Interface mutations in a minibinder against a NIPSNAP domain protein

A strand-borne tyrosine, offering both an aromatic face and a hydrogen-bonding hydroxyl, marks the site considered here on a NIPSNAP domain-containing protein from Candidatus Thorarchaeota. Nearby helices add further aromatic rings and several acidic side chains. Nothing here is measured: the structures and all effects on binding are computed predictions.

Target sequence: MTIVMLYHTTVKPDAAEIMDEIRNGFKVLYKKYGINVLGHWKSVEQPNESYYMVQYTSEDDYQQKTQALHDDEQYLRFTSQLNEIRTDFKSTKLTPK

Starting minibinder, 92 residues: SDELERRLSRNYVRDKDGNFYARFQLEVARRSSPRTRRVIKRIVRLRNRRLRLGPRKVTAGGLMRRAPRVMRRAGFTPRQMTRLLEQLFPAL

Here is the predicted structure of the unmutated complex.
């Protein structure tokens, strides 16, 4: 069953451009692990807030790829950089209706 | 170093054991059961050691892979493990 994850990240107000720079590093990792990013959006009124939607083919696909990311040294360095400016994070699991 | 410690103090919250947390990680811990909070503390400590954050330095390598083992020993299902890792170390 297809899974869509909606991610909502908030960073410090003065760090929106740094967030965009770190995002490029994550794009390489998502391609490496075959993770399908459906889109990326920023809030118009709050440019320090961003949203991603990611599609996985199944719950097992989601779990395997997420755990592989957390085992990747480059991923851990990028998420550590982002955690220095990240102030909030929320995720929502969605299924097709 | 003193500069690294000052940077961490500005951007993270330090617990009484010297572990650094991002503020959102503390919120995840606050909402969690006591068992899960202990797991979070261990996982964050392992991550800090890998990045040479905090009072003890350790060599790199398999420390990054220890988080799944900690969670499995605490009885987490694969779904619970995936959820917790994603909440503590999100990508985007």
């Amino acid at each position: 069953m297809t899974i869509v994850m909606l991610y909502h990240t908030t960073v410090k107000p003065d760090a929106a451009e740094i967030m965009d720079e770190i995002r490029n590093g994550f794009k390489v990792l998502y391609k490496k692990y075959g993770i399908n990013v459906l889109g990326h959006w920023k809030s118009v009124e709050q440019p320090n807030e961003s949203y991603y939607m990611v599609q996985y083919t199944s719950e097992d696909d989601y779990q395997q790829k997420t755990q592989a990311l957390h085992d990747d040294e480059q991923y851990l360095r990028f998420t550590s950089q982002l955690n220095e400016i990240r102030t909030d994070f929320k995720s929502t699991k969605l299924t097709p209706k | 170093s003193d500069e690294l410690e000052r940077r961490l103090s500005r951007n993270y919250v330090r617990d009484k054991d010297g572990n650094f947390y991002a503020r959102f990680q503390l919120e995840v811990a606050r909402r969690s059961s006591p068992r899960t909070r202990r797991v979070i503390k261990r996982i964050v400590r392992l991550r800090n050691r890998r990045l040479r954050l905090g009072p003890r330095k350790v060599t790199a390598g398999g420390l990054m892979r220890r988080a799944p083992r900690v969670m499995r020993r605490a009885g987490f299902t694969p779904r619970q493990m995936t959820r917790l890792l994603e909440q503590l170390f999100p990508a985007l």

In the starting complex, binder E86 on helix 5 hydrogen-bonds to that tyrosine, Y7, and to target Y62. The binder's C-terminal loop lies among aromatic residues, while its R7, R50 and R79 form salt bridges with target E84, E73 and E59, respectively. Each step mutates the running best binder and is compared with it.

1. Q87Y reduces predicted binding. The helix 5 glutamine only grazes target F89, and tyrosine adds just a marginal contact with target S91. Binder A91 meanwhile loses its packing against target F26 and Y75, which may outweigh gains elsewhere. The starting design stays.

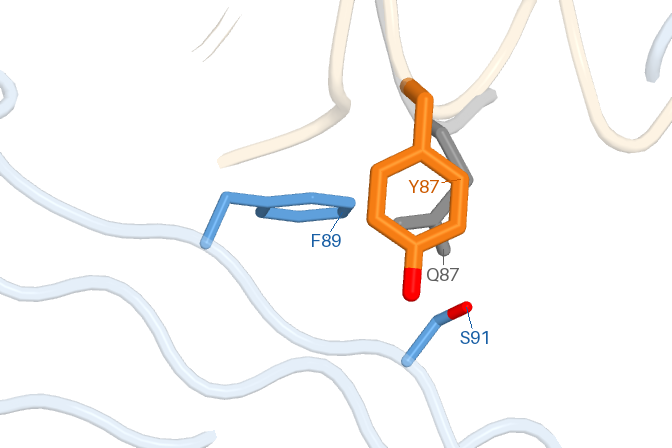
Q87Y beside target F89 and S91, with the old side chain gray, the new one orange and target residues blue. Dashes in these pictures mark polar contacts in a single prediction; the description keeps to bonds found in a majority of the models.

2. R7K with Y12E is predicted to weaken binding. Lysine does not retain the helix 1 salt bridge to target E84, and glutamate gives up the loop tyrosine's packing against target N83 and E84. An acid beside E84 may also be repelled. Neither mutation is kept.

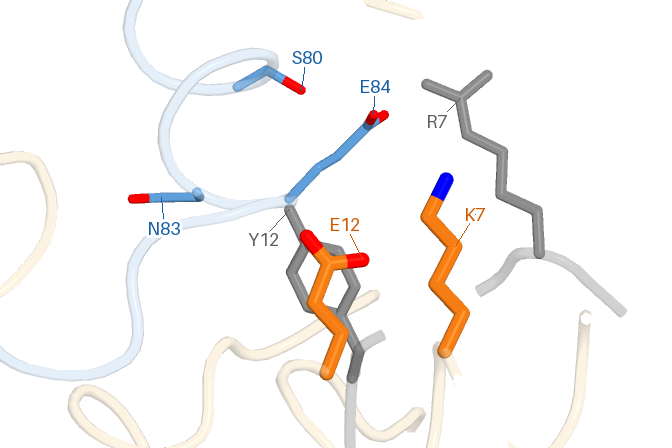
Y12E and R7K with target S80, N83 and E84.

3. L92A leaves predicted binding about unchanged. The shortened terminal residue loses target F26 and Y30, but still meets target Y52 and keeps its backbone hydrogen bond to target T9. Leucine's extra reach appears dispensable, although it stays in the running best.

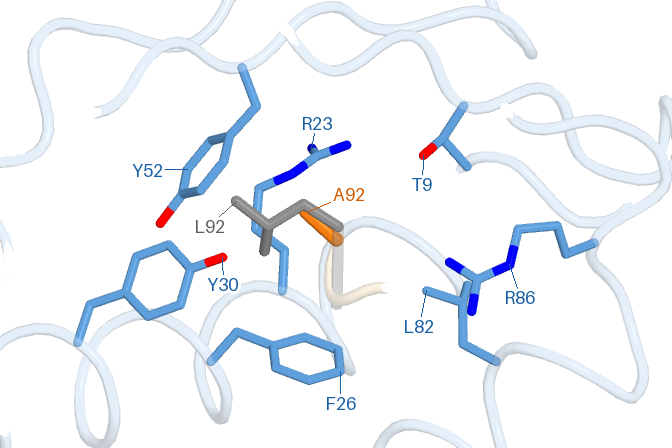
L92A among target T9, R23, F26, Y30, Y52, L82 and R86.

4. For F24D with E86L, the predicted effect is strongly negative. Aspartate replaces a helix 2 ring resting against target N83, R86 and D88, and leucine cannot reproduce the glutamate's hydrogen bonds to target Y7 and Y62. Either change could be responsible, as the variant cannot be placed reliably. Both are discarded.

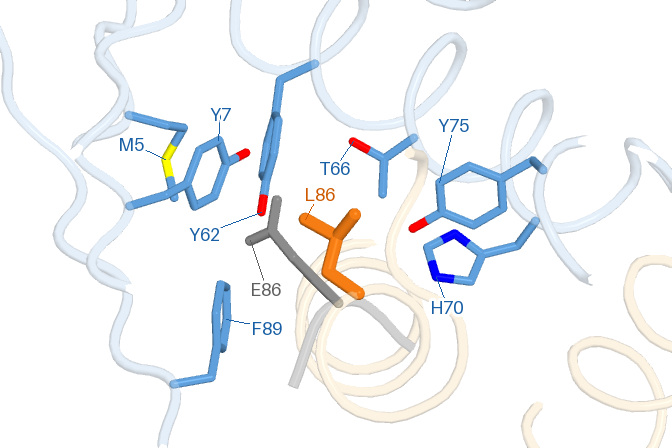
E86L, laid onto the earlier design's pose, with target M5, Y7, Y62, T66, H70, Y75 and F89.

5. With L88F, predicted binding is weaker. This helix 5 leucine only brushes target N83, and the variant's position is uncertain, so contacts do not explain the result. The larger ring might disturb the binder's own packing. Leucine stays.

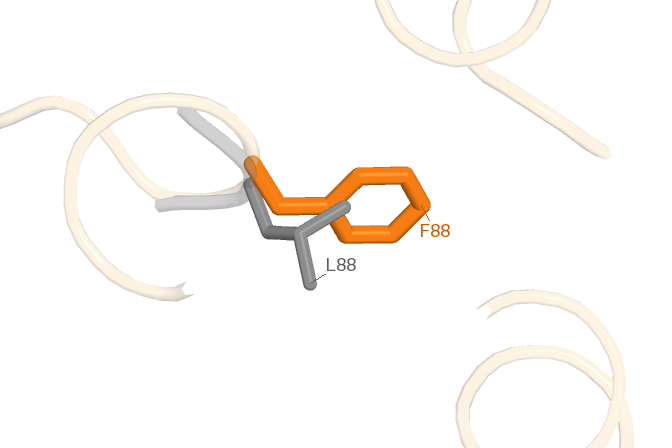
L88F, with no target residue close enough to draw.

6. F24N with A91P improves predicted binding. Asparagine surrenders most of the phenylalanine's contacts, while loop residue 91 shifts from target F26, Y30 and Y75 to target Y7 and F89, its backbone now bonding to target R86. Proline may stiffen the loop in a suitable shape, though neither mutation is tested alone. Both enter the running best.

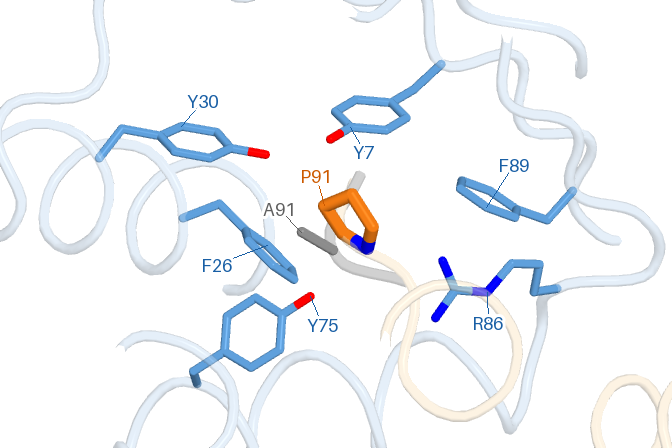
A91P among target Y7, F26, Y30, Y75, R86 and F89.

7. L85P and F89L together greatly reduce predicted binding. Both original residues lie against target H70 and bond to it through their backbones; the variant has no dependable placement. Proline lacks an amide hydrogen and may distort helix 5 just before the terminal loop. The pair is dropped.

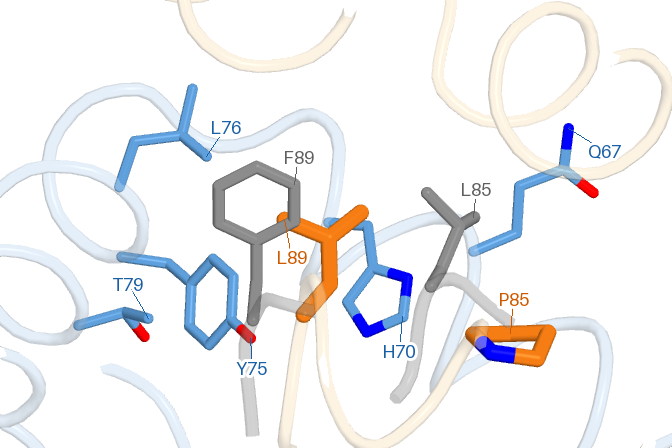
F89L and L85P with target Q67, H70, Y75, L76 and T79.

8. For R7K alone, the predicted effect is roughly neutral. The salt bridge to target E84 gives way to a hydrogen bond from the binder's backbone to target K12. This points toward Y12E as the liability in step 2, although the background now differs. Arginine remains.

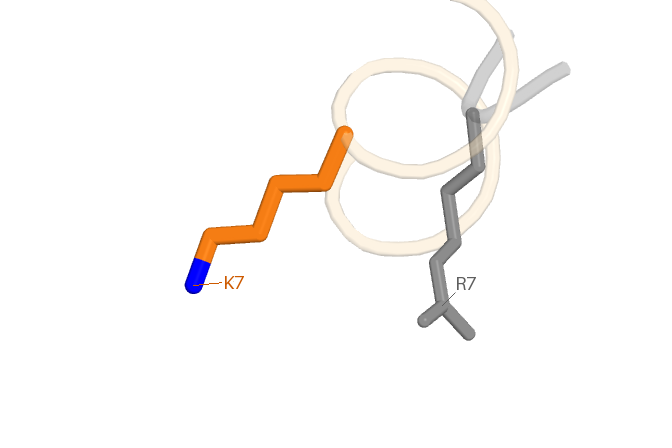
R7K, with the old binder laid onto the new pose and no target residue near enough to draw.

9. T82F with P90A is predicted to weaken binding. On helix 5, phenylalanine preserves the threonine's packing but cannot supply its hydrogen bond to target Q67. In the loop, alanine loses packing against target R86 and a backbone bond to target Y75. Binder E86 also loses its bond to target Y7. Lost polar contacts and a looser loop may both contribute, and neither mutation is retained.

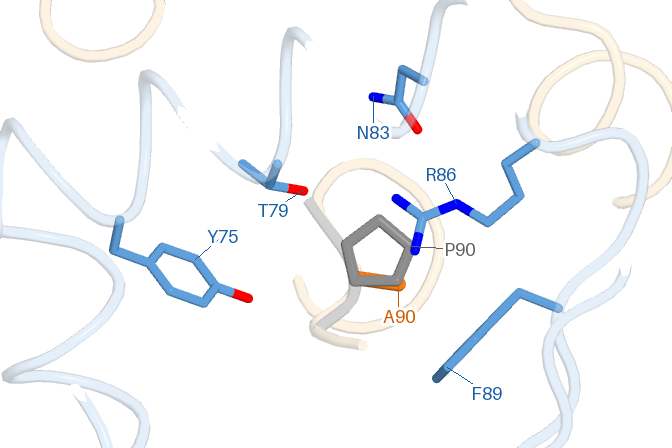
P90A with target Y75, T79, N83, R86 and F89.

10. Under L51E and R66K, predicted binding is essentially unchanged. These positions, on helices 3 and 4, make no lasting target contact before or after. Elsewhere, a new salt bridge from binder R31 to target D88 may offset losses around the terminal loop. The running best stands.

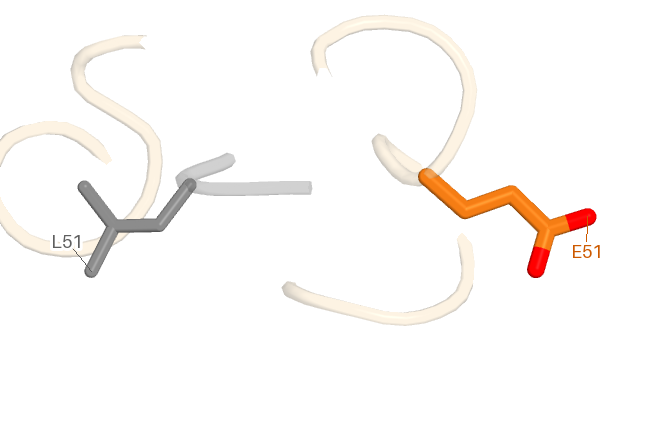
L51E, with the old binder laid onto the new pose and no target residue within drawing range.

11. P90W with P91Y makes predicted binding much weaker. Both prolines sit against target F89 and make backbone hydrogen bonds to target R86. Large aromatics plausibly crowd this space while freeing the backbone, but no reliable complex is available to confirm it. The prolines stay.

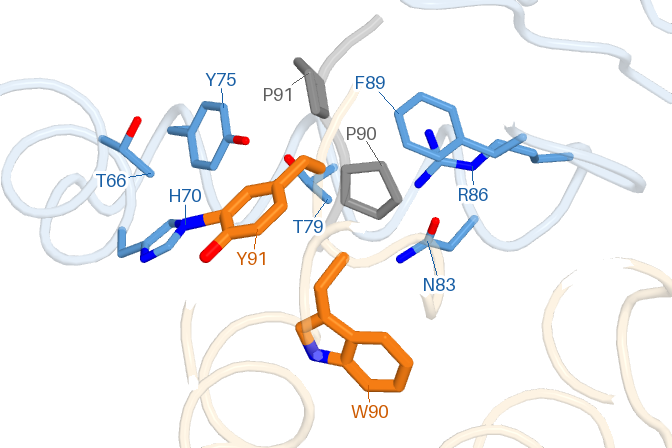
P91Y and P90W with target T66, H70, Y75, T79, N83, R86 and F89.

12. The predicted effect of E86N with P91M is strongly negative. Both original residues contact target Y7 and F89. Asparagine is shorter than glutamate and uncharged, so it may fail to link target Y7 and Y62, while methionine lacks proline's rigidity. The variant's placement is unresolved, and it is set aside.

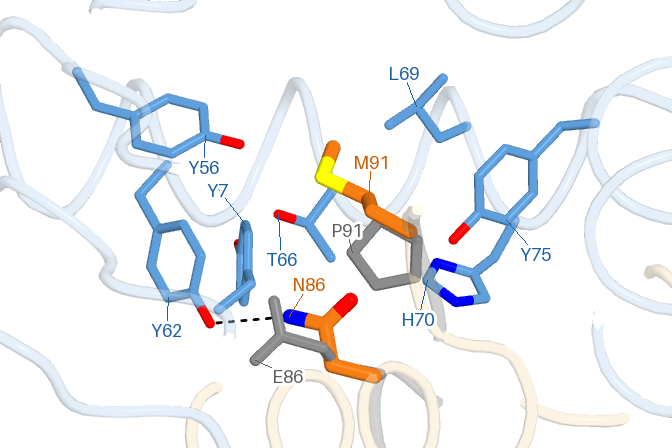
P91M and E86N with target Y7, Y56, Y62, T66, L69, H70 and Y75.

13. R7F with F89L leaves predicted binding much the same. Phenylalanine forfeits the salt bridge to target E84, again at little apparent cost. Leucine maintains the loop's packing against target H70 and T79 and its backbone bonds, suggesting that L85P is the main problem in step 7. Neither mutation is adopted.

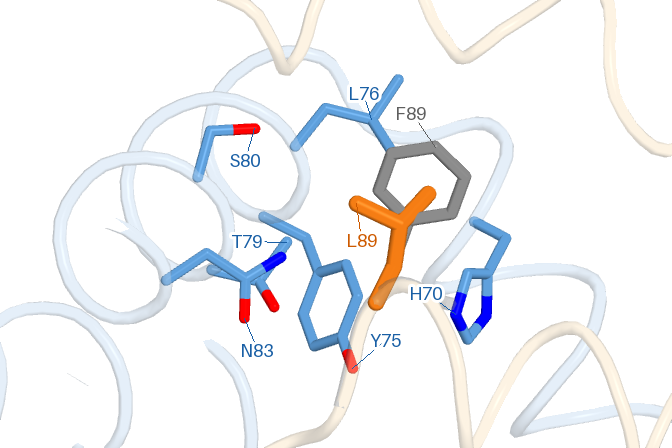
F89L with target H70, Y75, L76, T79, S80 and N83.

14. After R23A, predicted binding is about unchanged. The helix 2 arginine rests against target T87, whereas alanine only skims target R86 and T87. That packing seems to contribute little, and the running best keeps arginine.

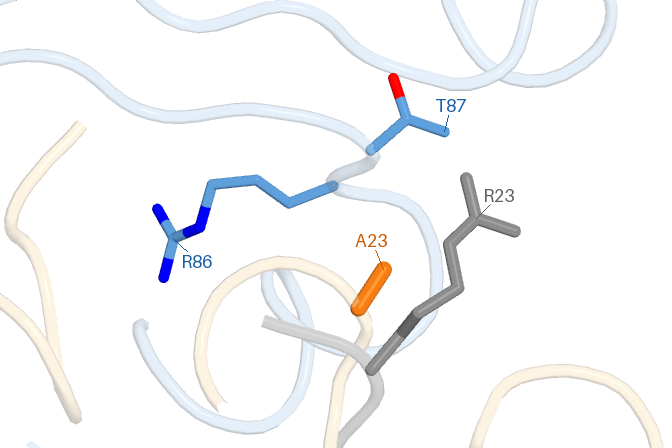
R23A beside target R86 and T87.

15. E27K with G61R is predicted to strengthen binding. Neither original residue engages the target consistently. Lysine on helix 2 now lies against target D88 and hydrogen-bonds to the backbone of target T87, while arginine on helix 4 just reaches target D71 and E73. Both bring positive charge toward acids, a plausible benefit that cannot be assigned to either alone. Both are carried forward.

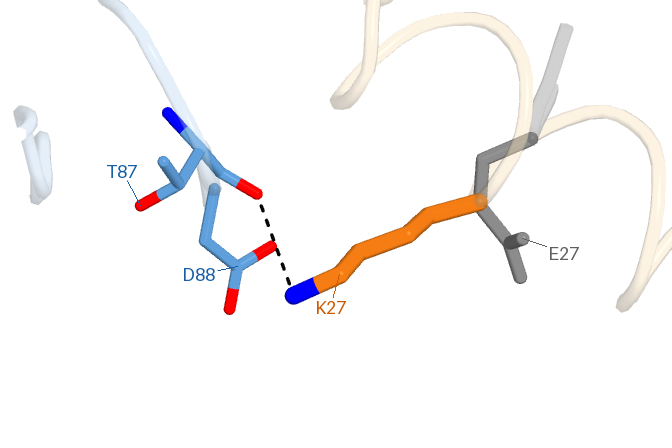
E27K beside target T87 and D88.

16. With N11W and P90K, predicted binding is greatly reduced. The helix 1 asparagine contacts target E84, and the proline's backbone bonds to target Y75, T79 and R86. Lysine may loosen the loop and repel that arginine, or tryptophan may fit poorly; the modelled complex is too uncertain to decide. Both are discarded.

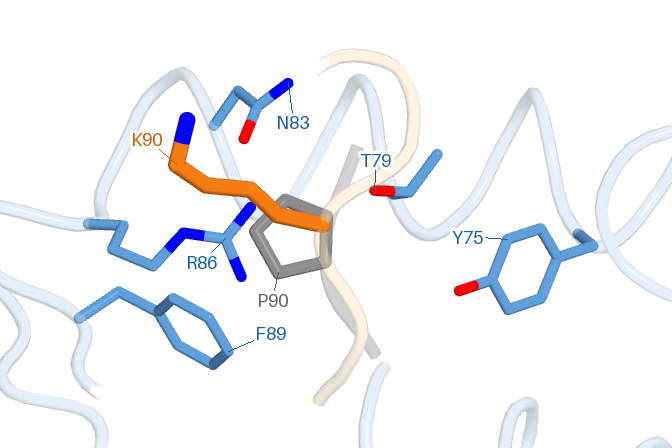
P90K with target Y75, T79, N83, R86 and F89.

17. R50M with E86W is predicted to weaken binding sharply. Methionine on helix 3 keeps contact with target L76 but loses the salt bridge to target E73. Tryptophan still bonds to target Y62 and reaches target T66 and H70, yet loses hydrogen bonds to target Y7 and S91. Added bulk apparently cannot replace these polar interactions, and the pair is dropped.

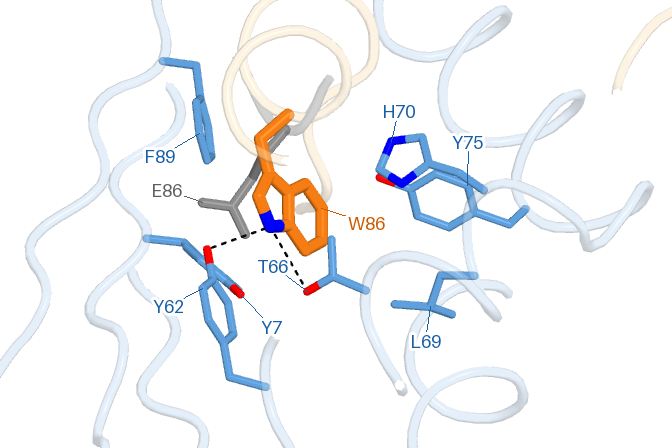
E86W among target Y7, Y62, T66, L69, H70, Y75 and F89.

18. P68R greatly improves predicted binding. The helix 4 proline has no persistent target contact, whereas arginine forms a salt bridge with target D71. Binder N24 also gains a hydrogen bond to target N83, although binder L85 loses target H70. Charge pairing is a likely cause, perhaps helped by removing proline from a helix. The mutation is kept.

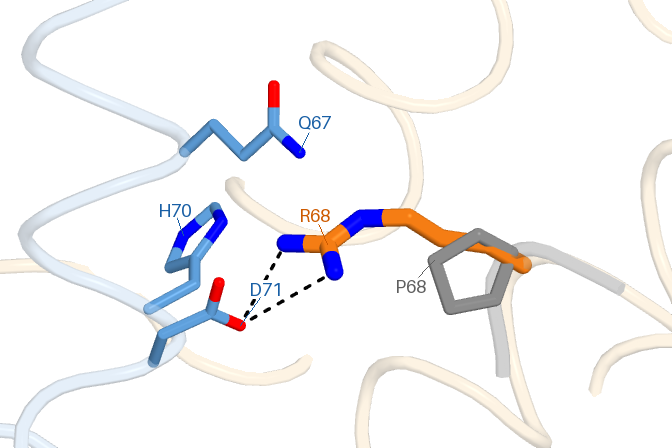
P68R with target Q67, H70 and D71.

The overall best design carries F24N, E27K, G61R, P68R and A91P. Its predicted binding is much stronger than that of the start, and its interface is modelled with confidence.

Final sequence: SDELERRLSRNYVRDKDGNFYARNQLKVARRSSPRTRRVIKRIVRLRNRRLRLGPRKVTARGLMRRARRVMRRAGFTPRQMTRLLEQLFPPL

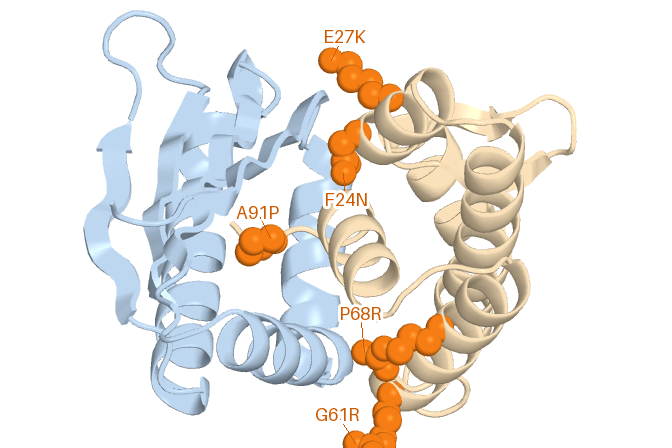
The whole final complex, with the target pale blue, the binder pale orange and side chains that differ from the start as orange spheres.

The predictions favor a binder that seats helix 5 and the terminal loop against the target's aromatic residues. They prefer glutamate at binder position 86, bonding to target Y7 and Y62, a small polar residue such as threonine at 82, and prolines at 90 and 91 against target F89, though these preferences all come from paired mutations. Around this core, they favor positive side chains facing target acids: most clearly binder R68 opposite D71, and more tentatively binder K27 opposite D88 and binder R50 opposite E73.

Binder positions 7, 23 and 92 tolerate the replacements tried, and leucine can serve at 89. The predictions argue against aromatics at binder positions 87 and 88 and, with less certainty about individual causes, against an acid at 12, proline at 85, and replacing E86 or either terminal-loop proline.